The starting design is a 64-residue minibinder of three helices, modelled against a helix-turn-helix DNA binding domain protein, of which the sequence below may be a single domain. Every structure and effect described here is predicted, and none rests on a binding measurement.

Target sequence: MLRDLIQHAGGLGAGVHFAPIHDEPDLLGYFLPNRRIIVVKLGLTSAQSRWVLAHECGHAFYHHRCSGMSANDAAERQANAYAARLLIDPREYARLEAINPDQHWLADEFGISVDGIFAYEAYCLTRLRGVTYTDARMGINQWAHRSVPA

Starting design: MDEQKKKYLREYLSLYERLLESDSPEEEAALNEELVEVYEKVPEEDYEEFFFAFPEMIRELLAE

Predicted complex (target, then binder):
Amino acid sequence: MLRDLIQHAGGLGAGVHFAPIHDEPDLLGYFLPNRRIIVVKLGLTSAQSRWVLAHECGHAFYHHRCSGMSANDAAERQANAYAARLLIDPREYARLEAINPDQHWLADEFGISVDGIFAYEAYCLTRLRGVTYTDARMGINQWAHRSVPA
Amino acid sequence: MDEQKKKYLREYLSLYERLLESDSPEEEAALNEELVEVYEKVPEEDYEEFFFAFPEMIRELLAE
Repeated sequence: MLRDLIQHAGGLGAGVHFAPIHDEPDLLGYFLPNRRIIVVKLGLTSAQSRWVLAHECGHAFYHHRCSGMSANDAAERQANAYAARLLIDPREYARLEAINPDQHWLADEFGISVDGIFAYEAYCLTRLRGVTYTDARMGINQWAHRSVPA
Repeated sequence: MDEQKKKYLREYLSLYERLLESDSPEEEAALNEELVEVYEKVPEEDYEEFFFAFPEMIRELLAE
């Protein structure tokens, strides 16, 4: 799976590097916009690495000029939404969530950090739930039907 | 570049190329641990030069 994300980053014109990050214990990765290099922290689980790499691909896709150091601005929301859409197939999500809606179980099934499930539900489902889900149990299925690109 | 730095770069490149060929989560995890072990051998002063490189840059550095 990491190889597919490295290839995806290459399609965005970004190189991927794996390195320790010593001076910032909470920093798991970053994007260098001038060099177009993504750095992913070594020593993460495979699930964490997939989430971090997909998030930094979001910064590369949108050509963000800030590294991934701020979690509270629009650029970070865009990167999280991008990563969640990249890693989570809406049809698989709908199928799995119907079996078990537990967020940690879903994260394990997708092989990503639970932060990916949080981001998907916050940014990819909220619009569908706010529009169509009030009495229907088909919001996730409706999202999957409506959101399948050509 | 000194020969010890070249040795570390060759080890890193070899593991990275294995990562690019792997579709096994177990192999990904094992390769991640081996990459950590390579970095443990590298003096901290060399980290920045060493690790903003991805495979194409590493190959260029080794050819010099």

On binder helix 1, Y12 and Y16 hydrogen bond to the backbone of a target strand, at F18 and V16 respectively. Binder Y16, L19 and L20 cover target I6 and F18, and binder D23 forms a salt bridge with target R3. Helix 2 gathers L35, V36 and Y39 around target L42. Helix 3 rests Y47 on target H22 and F51 on target H17. Each round edits the best design so far, called the reference, and is compared with it.

## Round 1: Y16W

Y16W is predicted to be strongly deleterious. The tyrosine lies against target I6 and F18 and hydrogen bonds to the backbone of target V16, whereas the variant cannot be placed reliably. Tryptophan is bulkier and has no hydroxyl, so it probably cannot reproduce that geometry.

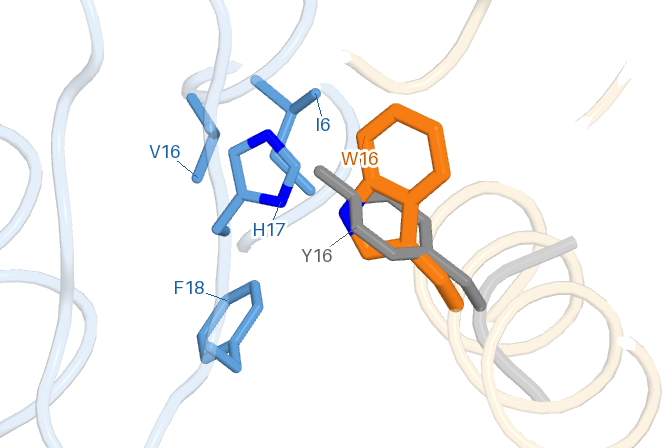
Y16W beside target I6, V16, H17 and F18, with the old side chain gray, the new one orange and target residues blue. The close-ups each come from a single predicted structure, whose polar contacts are dashed; the text goes by what most predictions agree on, which may be fewer bonds.

## Round 2: Y16V

The predicted effect of Y16V is strongly negative. Again no dependable binding mode emerges. Valine is likely too short to reach target I6 and F18, and its side chain cannot hydrogen bond. With round 1, this suggests that hydrophobicity alone is insufficient here.

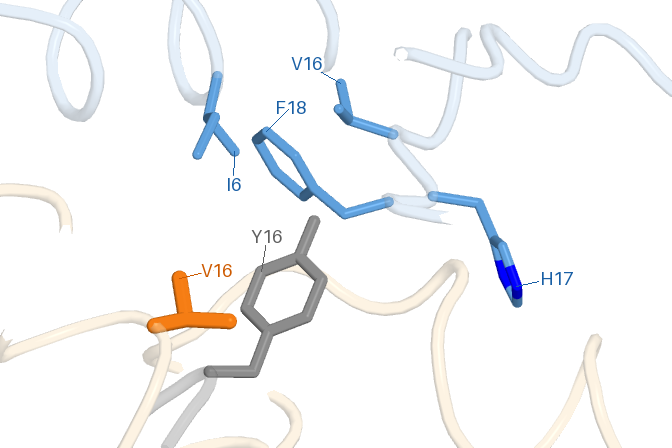
Y16V with target I6, V16, H17 and F18.

## Round 3: Y12H and S22T

Together, Y12H and S22T are predicted to be very harmful. Binder Y12 lies on target H17 and hydrogen bonds to it and to the target F18 backbone, while binder S22 only grazes target R3. The variant's placement is uncertain. The shorter histidine may fail to reach the strand, although the two edits are not separated.

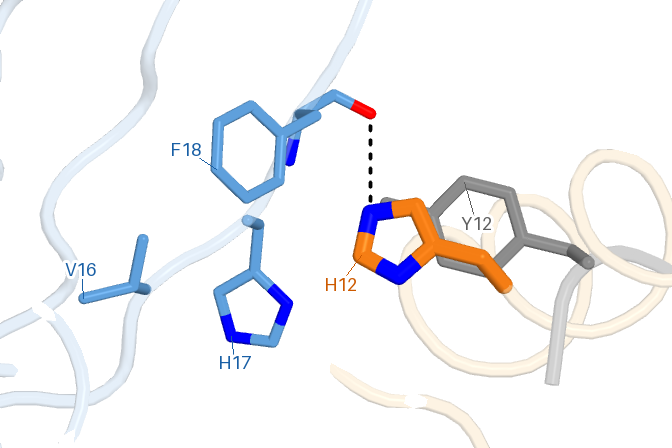
Y12H with target V16, H17 and F18.

## Round 4: L35I, V36L and Y39V

The combination of L35I, V36L and Y39V is predicted to be highly deleterious. All three original residues touch target L42, and binder Y39 also covers target A19 and P20 and hydrogen bonds to target H17. The variant has no reliable fit. Losing the ring's reach and placing β-branched residues at helical positions 35 and 39 are both plausible causes.

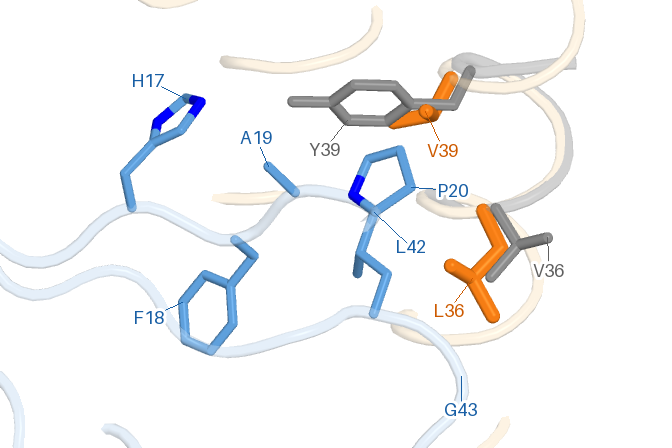
Y39V and V36L laid onto the reference pose, with target H17, F18, A19, P20, L42 and G43.

## Round 5: L20D and V36N

L20D with V36N has a strongly negative predicted effect. Binder L20 and V36 make nonpolar contact with target I6 and L42 respectively, and no credible complex is obtained once they are replaced. Polar groups in these places would presumably shed water without finding new hydrogen bond partners.

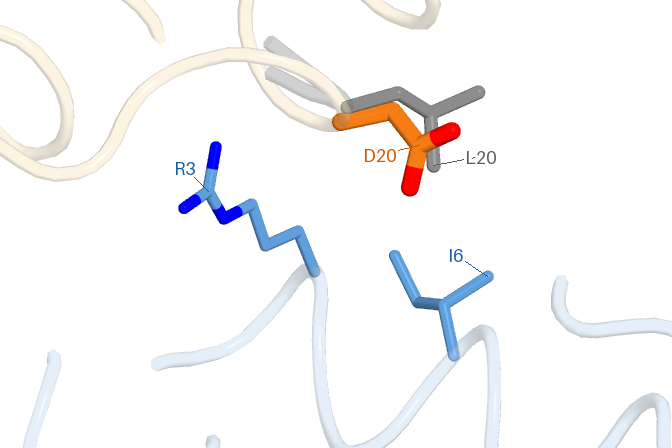
L20D laid onto the reference pose, near target R3 and I6.

## Round 6: L19A, S22Q and F54L

L19A, S22Q and F54L are jointly predicted to be harmful. Alanine gives up the contact of binder L19 with target F18, and glutamine loses the serine's faint touch on target R3. Binder L54 settles on target H17, which the phenylalanine only brushes. Hydrogen bonds from binder E21, E28 and N32 to target R3, L2 and G43 also disappear. Thinner packing may loosen the surrounding interface, but no single edit can be blamed.

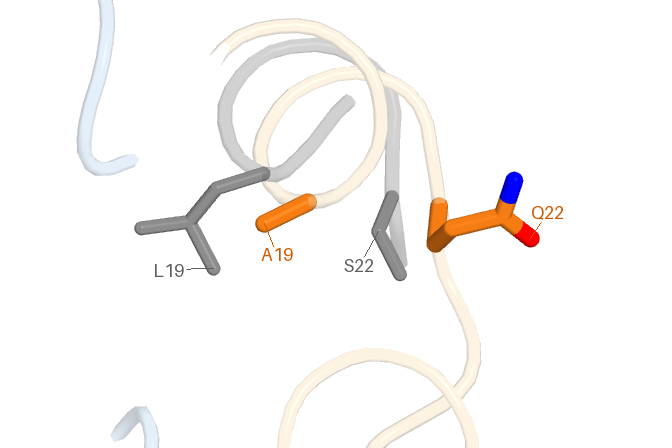
L19A and S22Q, with the old binder laid onto the new pose and no target residue close enough to draw.

## Round 7: A53R

A53R is predicted to be severely deleterious. The alanine, on helix 3, has no persistent contact with the target, yet the variant cannot be positioned with confidence. The contacts do not explain this; a long, charged side chain may simply be hard to accommodate here.

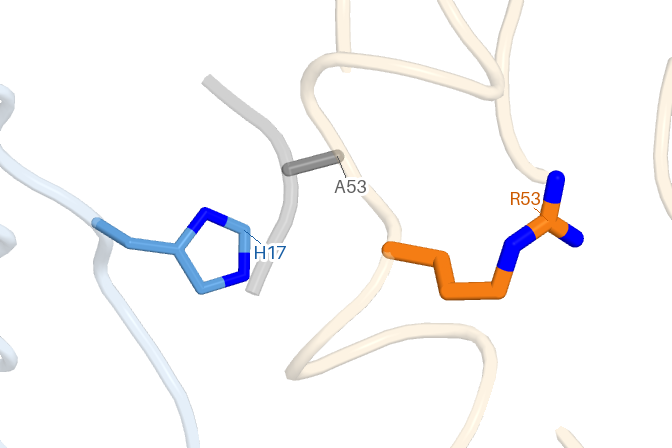
A53R laid onto the reference pose, near target H17.

## Round 8: M57E

For M57E, the predicted effect is large and negative. Binder M57 also lacks a regular target partner, and the variant has no trustworthy placement. One possibility is that methionine supports the binder's own helical packing, which a charged glutamate would disturb.

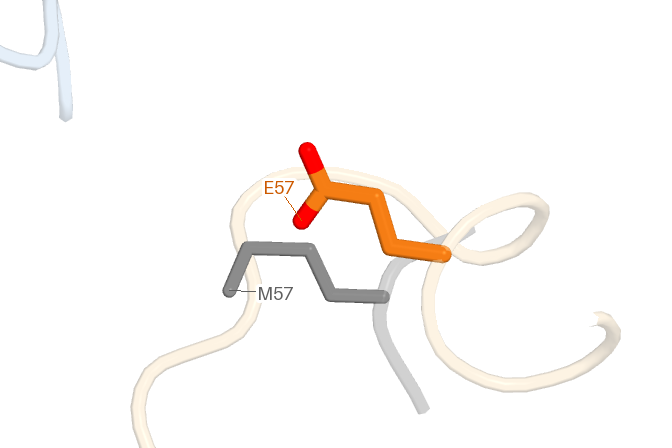
M57E, with no target residue near enough to show.

## Round 9: A29H, L35W and F50E

The set A29H, L35W and F50E is predicted to be deleterious. Binder W35 keeps the leucine's contact with target L42 and adds target F18. Position 29 still only skims target S46, and position 50 remains without a partner. Elsewhere, binder L19, S22 and F52 gain contacts, but target H17 loses its hydrogen bond with binder Y39 and its packing with binder F51. The gains apparently fail to offset the disturbance.

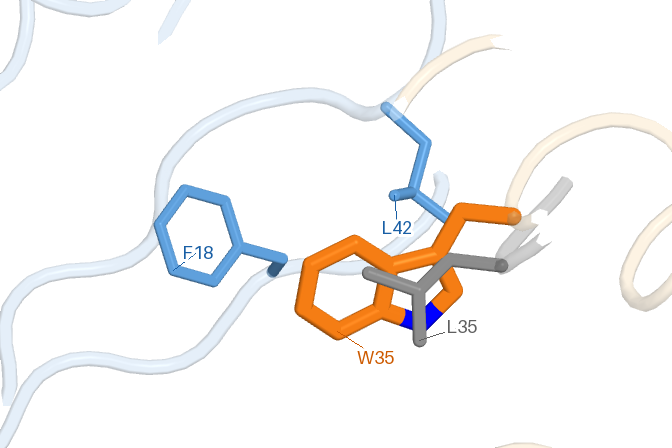
L35W with target F18 and L42.

## Round 10: Y47K

Y47K is predicted to be very harmful. The tyrosine rests on target H22, whereas the lysine variant finds no well-defined binding position. A positive charge may be poorly suited to the surroundings of this histidine.

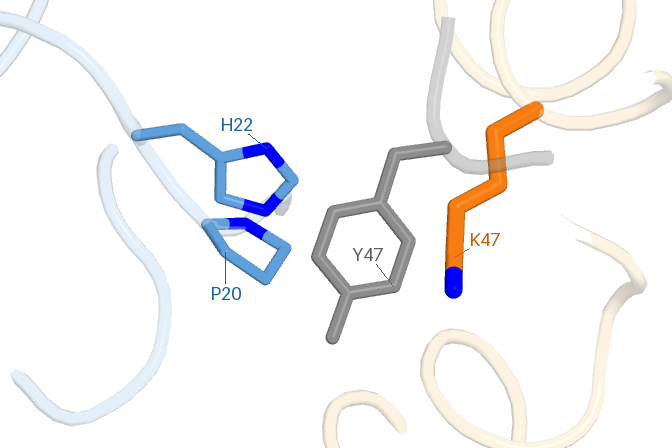
Y47K with target P20 and H22.

## Round 11: L19M, L20Y and Y39I

The predicted effect of L19M, L20Y and Y39I is strongly negative, and the starting design remains the reference. The two leucines cover target F18 and I6, while binder Y39 spans target H17, A19, P20 and L42. The new side chains cannot be assigned reliable contacts. They remain largely hydrophobic, so shape or the lost hydroxyl at position 39 may be what matters.

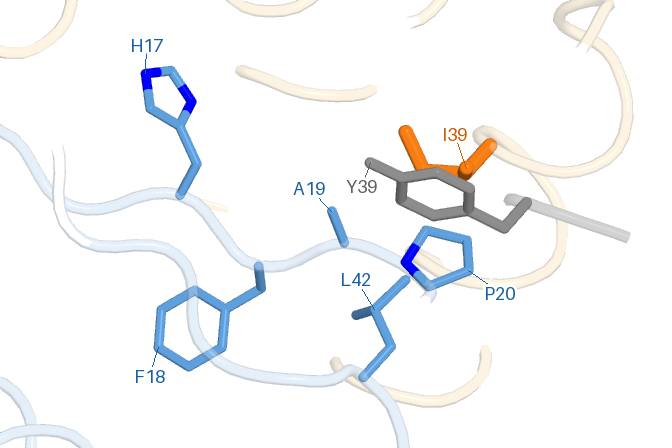
Y39I with target H17, F18, A19, P20 and L42.

## Round 12: L35M and F52W

L35M with F52W is predicted to be strongly beneficial, and both edits enter the reference. Binder F52 only brushes target L32, R35 and I37, but W52 packs against target R35 and I37. Binder M35 preserves the contact with target L42, and binder L19 now reaches target L2. The larger indole plausibly covers the isoleucine and the aliphatic part of the arginine more fully, although the flexible methionine may share the credit.

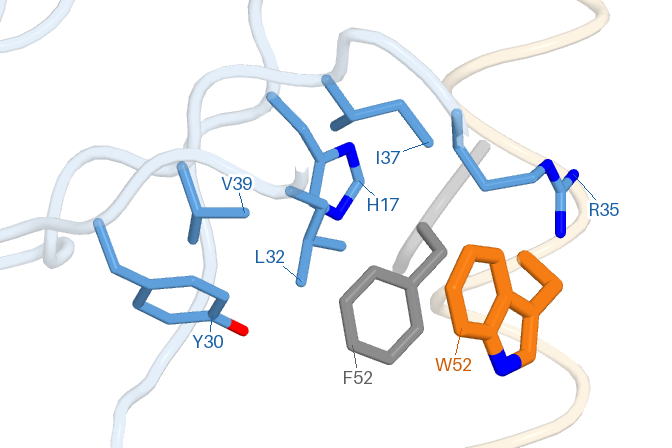
F52W with target H17, Y30, L32, R35, I37 and V39.

## Round 13: L19V, N32Y and E56S

Combined, L19V, N32Y and E56S are predicted to be highly harmful. Valine loses the contacts of binder L19 with target L2 and F18. Binder Y32 packs against target L2, F18 and L42, but gives up the asparagine's hydrogen bond to the target G43 backbone. Position 56 has no lasting contact in either form.

Binder E28 also loses its bond to the target L2 backbone, and binder P25 and P55 leave target M1 and H17. Added aromatic packing seems a poor exchange for these interactions.

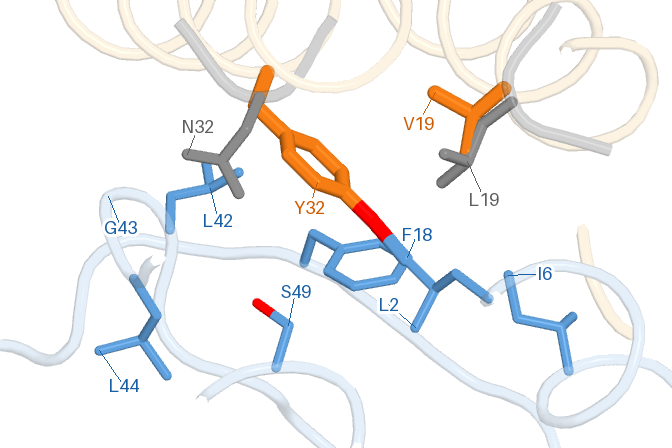
N32Y and L19V with target L2, I6, F18, L42, G43, L44 and S49.

## Round 14: Y16L, E28R and Y47F

Y16L, E28R and Y47F have a strongly negative predicted effect. Binder L16 still touches target F18 but lacks the tyrosine's bond to the target V16 backbone. In the reference, binder E28 lies against target M1 and L2 and hydrogen bonds to the target L2 backbone and target S46; arginine merely rests on that serine. Binder F47 loses the tyrosine's contact with target H22.

The binder shifts, and its E21 replaces D23 as the salt bridge partner of target R3. This suggests that the lost hydrogen bonds help hold it in register.

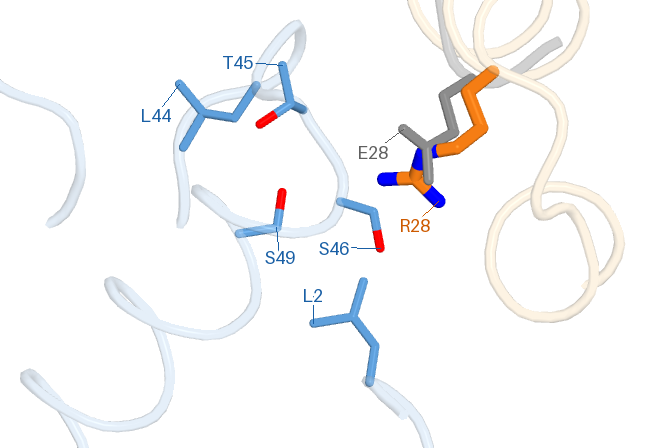
E28R with target L2, L44, T45, S46 and S49, the old binder laid onto the new pose.

## Round 15: A29N, V36A and Y47E

A29N, V36A and Y47E are predicted to be helpful, and all three are carried forward. Binder N29 hydrogen bonds to the target S46 backbone, where alanine has no stable contact. The smaller A36 still touches target L42. Binder E47 keeps the packing on target H22 and adds a hydrogen bond, consistent with this histidine suiting a carboxylate better than a lysine.

Meanwhile, binder M35 moves from target L42 to F18, binder L19 leaves target L2, and the salt bridge to target R3 lapses. The new hydrogen bonds may outweigh these losses.

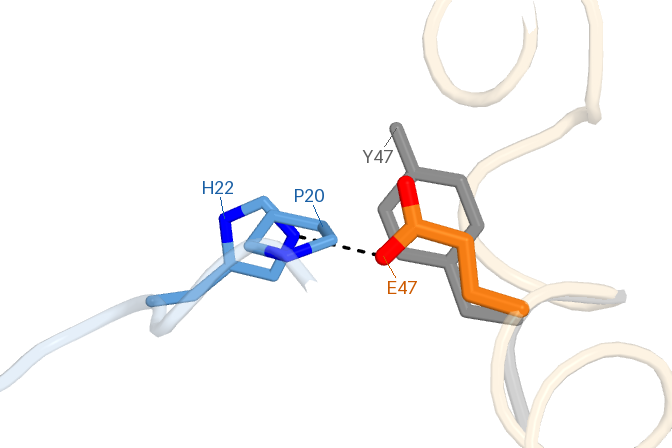
Y47E with target P20 and H22.

## Round 16: D2S, R18Q and A30R

D2S, R18Q and A30R are predicted to be neutral, and the reference is unchanged. None of these positions engages the target consistently, before or after, which probably explains their tolerance. Binder D23 regains its salt bridge with target R3 without evident benefit.

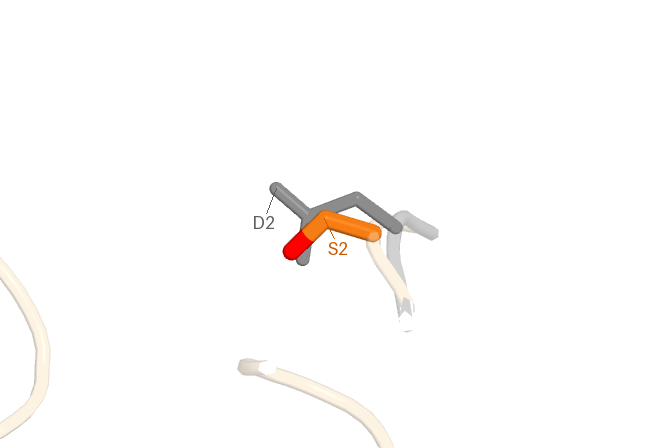
D2S, with no target residue within drawing distance.

## Round 17: F54L

F54L alone is predicted to be beneficial and joins the reference. The phenylalanine packs against target H17, which leucine hardly reaches. Binder P55 gains contact with that histidine, while binder Y12 loses its packing on it and binder Y39 its hydrogen bond. Binder Y16 regains target I6, and binder D23 pairs with target R3.

The smaller side chain may let the binder seat itself better. The same edit appears in round 6, which hints that its companions cause the harm there, although the background differs.

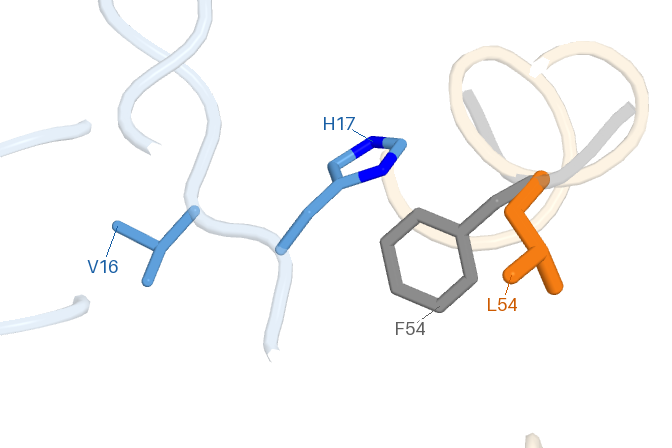
F54L with target V16 and H17.

## Round 18: N29D and E47L

N29D with E47L is predicted to be harmless but no improvement, so neither is kept. Binder D29 retains the bond to the target S46 backbone, while L47 loses the glutamate's hold on target H22. Binder M35 returns to target L42, and binder Y39 and L54 replace P55 and I58 on target H17. These changes may compensate, and contact with target H22 appears dispensable here.

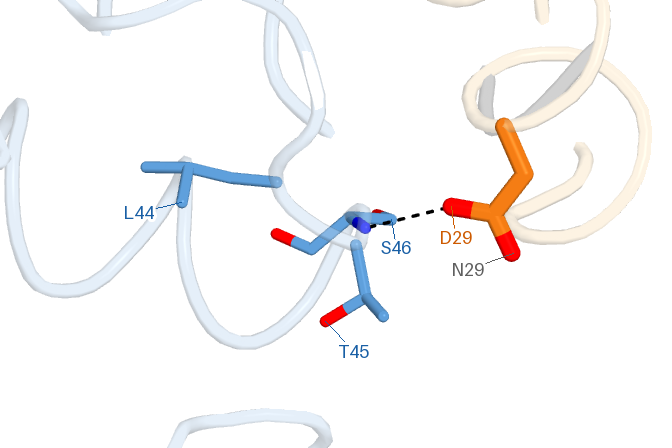
N29D with target L44, T45 and S46.

## The final design and the target's preferences

The best design is that of round 17, carrying A29N, L35M, V36A, Y47E, F52W and F54L. It is predicted to be far better than the start, and its interface is modelled with confidence.

Final design: MDEQKKKYLREYLSLYERLLESDSPEEENALNEEMAEVYEKVPEEDEEEFFWALPEMIRELLAE

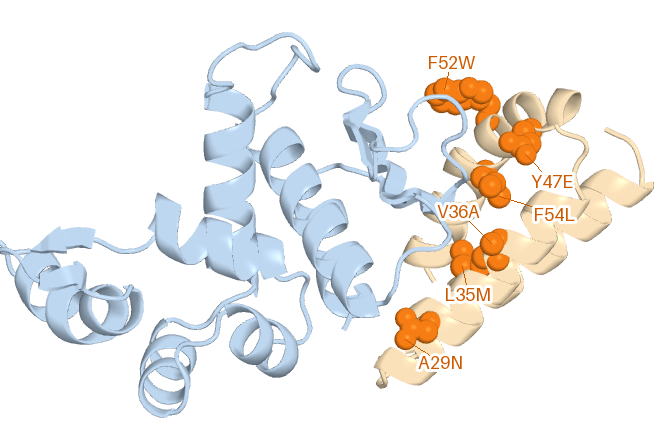
The whole final complex, with the target pale blue, the binder pale orange and side chains that differ from the start as orange spheres.

The predictions favor a hydrophobic center bordered by hydrogen bonds to the target backbone. Tyrosine at binder position 16 has the most direct support, combining packing on target I6 and F18 with a bond to the strand. Grouped edits also point to keeping binder Y12 along that strand, leucines at 19 and 20 over target F18 and I6, and binder Y39 across target A19, P20 and L42. Nonpolar methionine at 35 and alanine at 36 fit beside them.

Around this center, the favored binder has E28, N32 and an asparagine or aspartate at 29, bonding to the backbone of target L2, G43 and S46 respectively. On helix 3, it has tryptophan at 52 against target L32, R35 and I37, and leucine rather than phenylalanine at 54. Glutamate at 47 suits target H22 but does not appear essential.

The predictions disfavor lysine at binder position 47, arginine at 53 and glutamate at 57, even though the last two positions start without stable target contacts. With less certainty about the individual edits, they also argue against shortening binder L19 or Y39, placing polar groups against target I6 and L42, and trading backbone hydrogen bonds for bulk.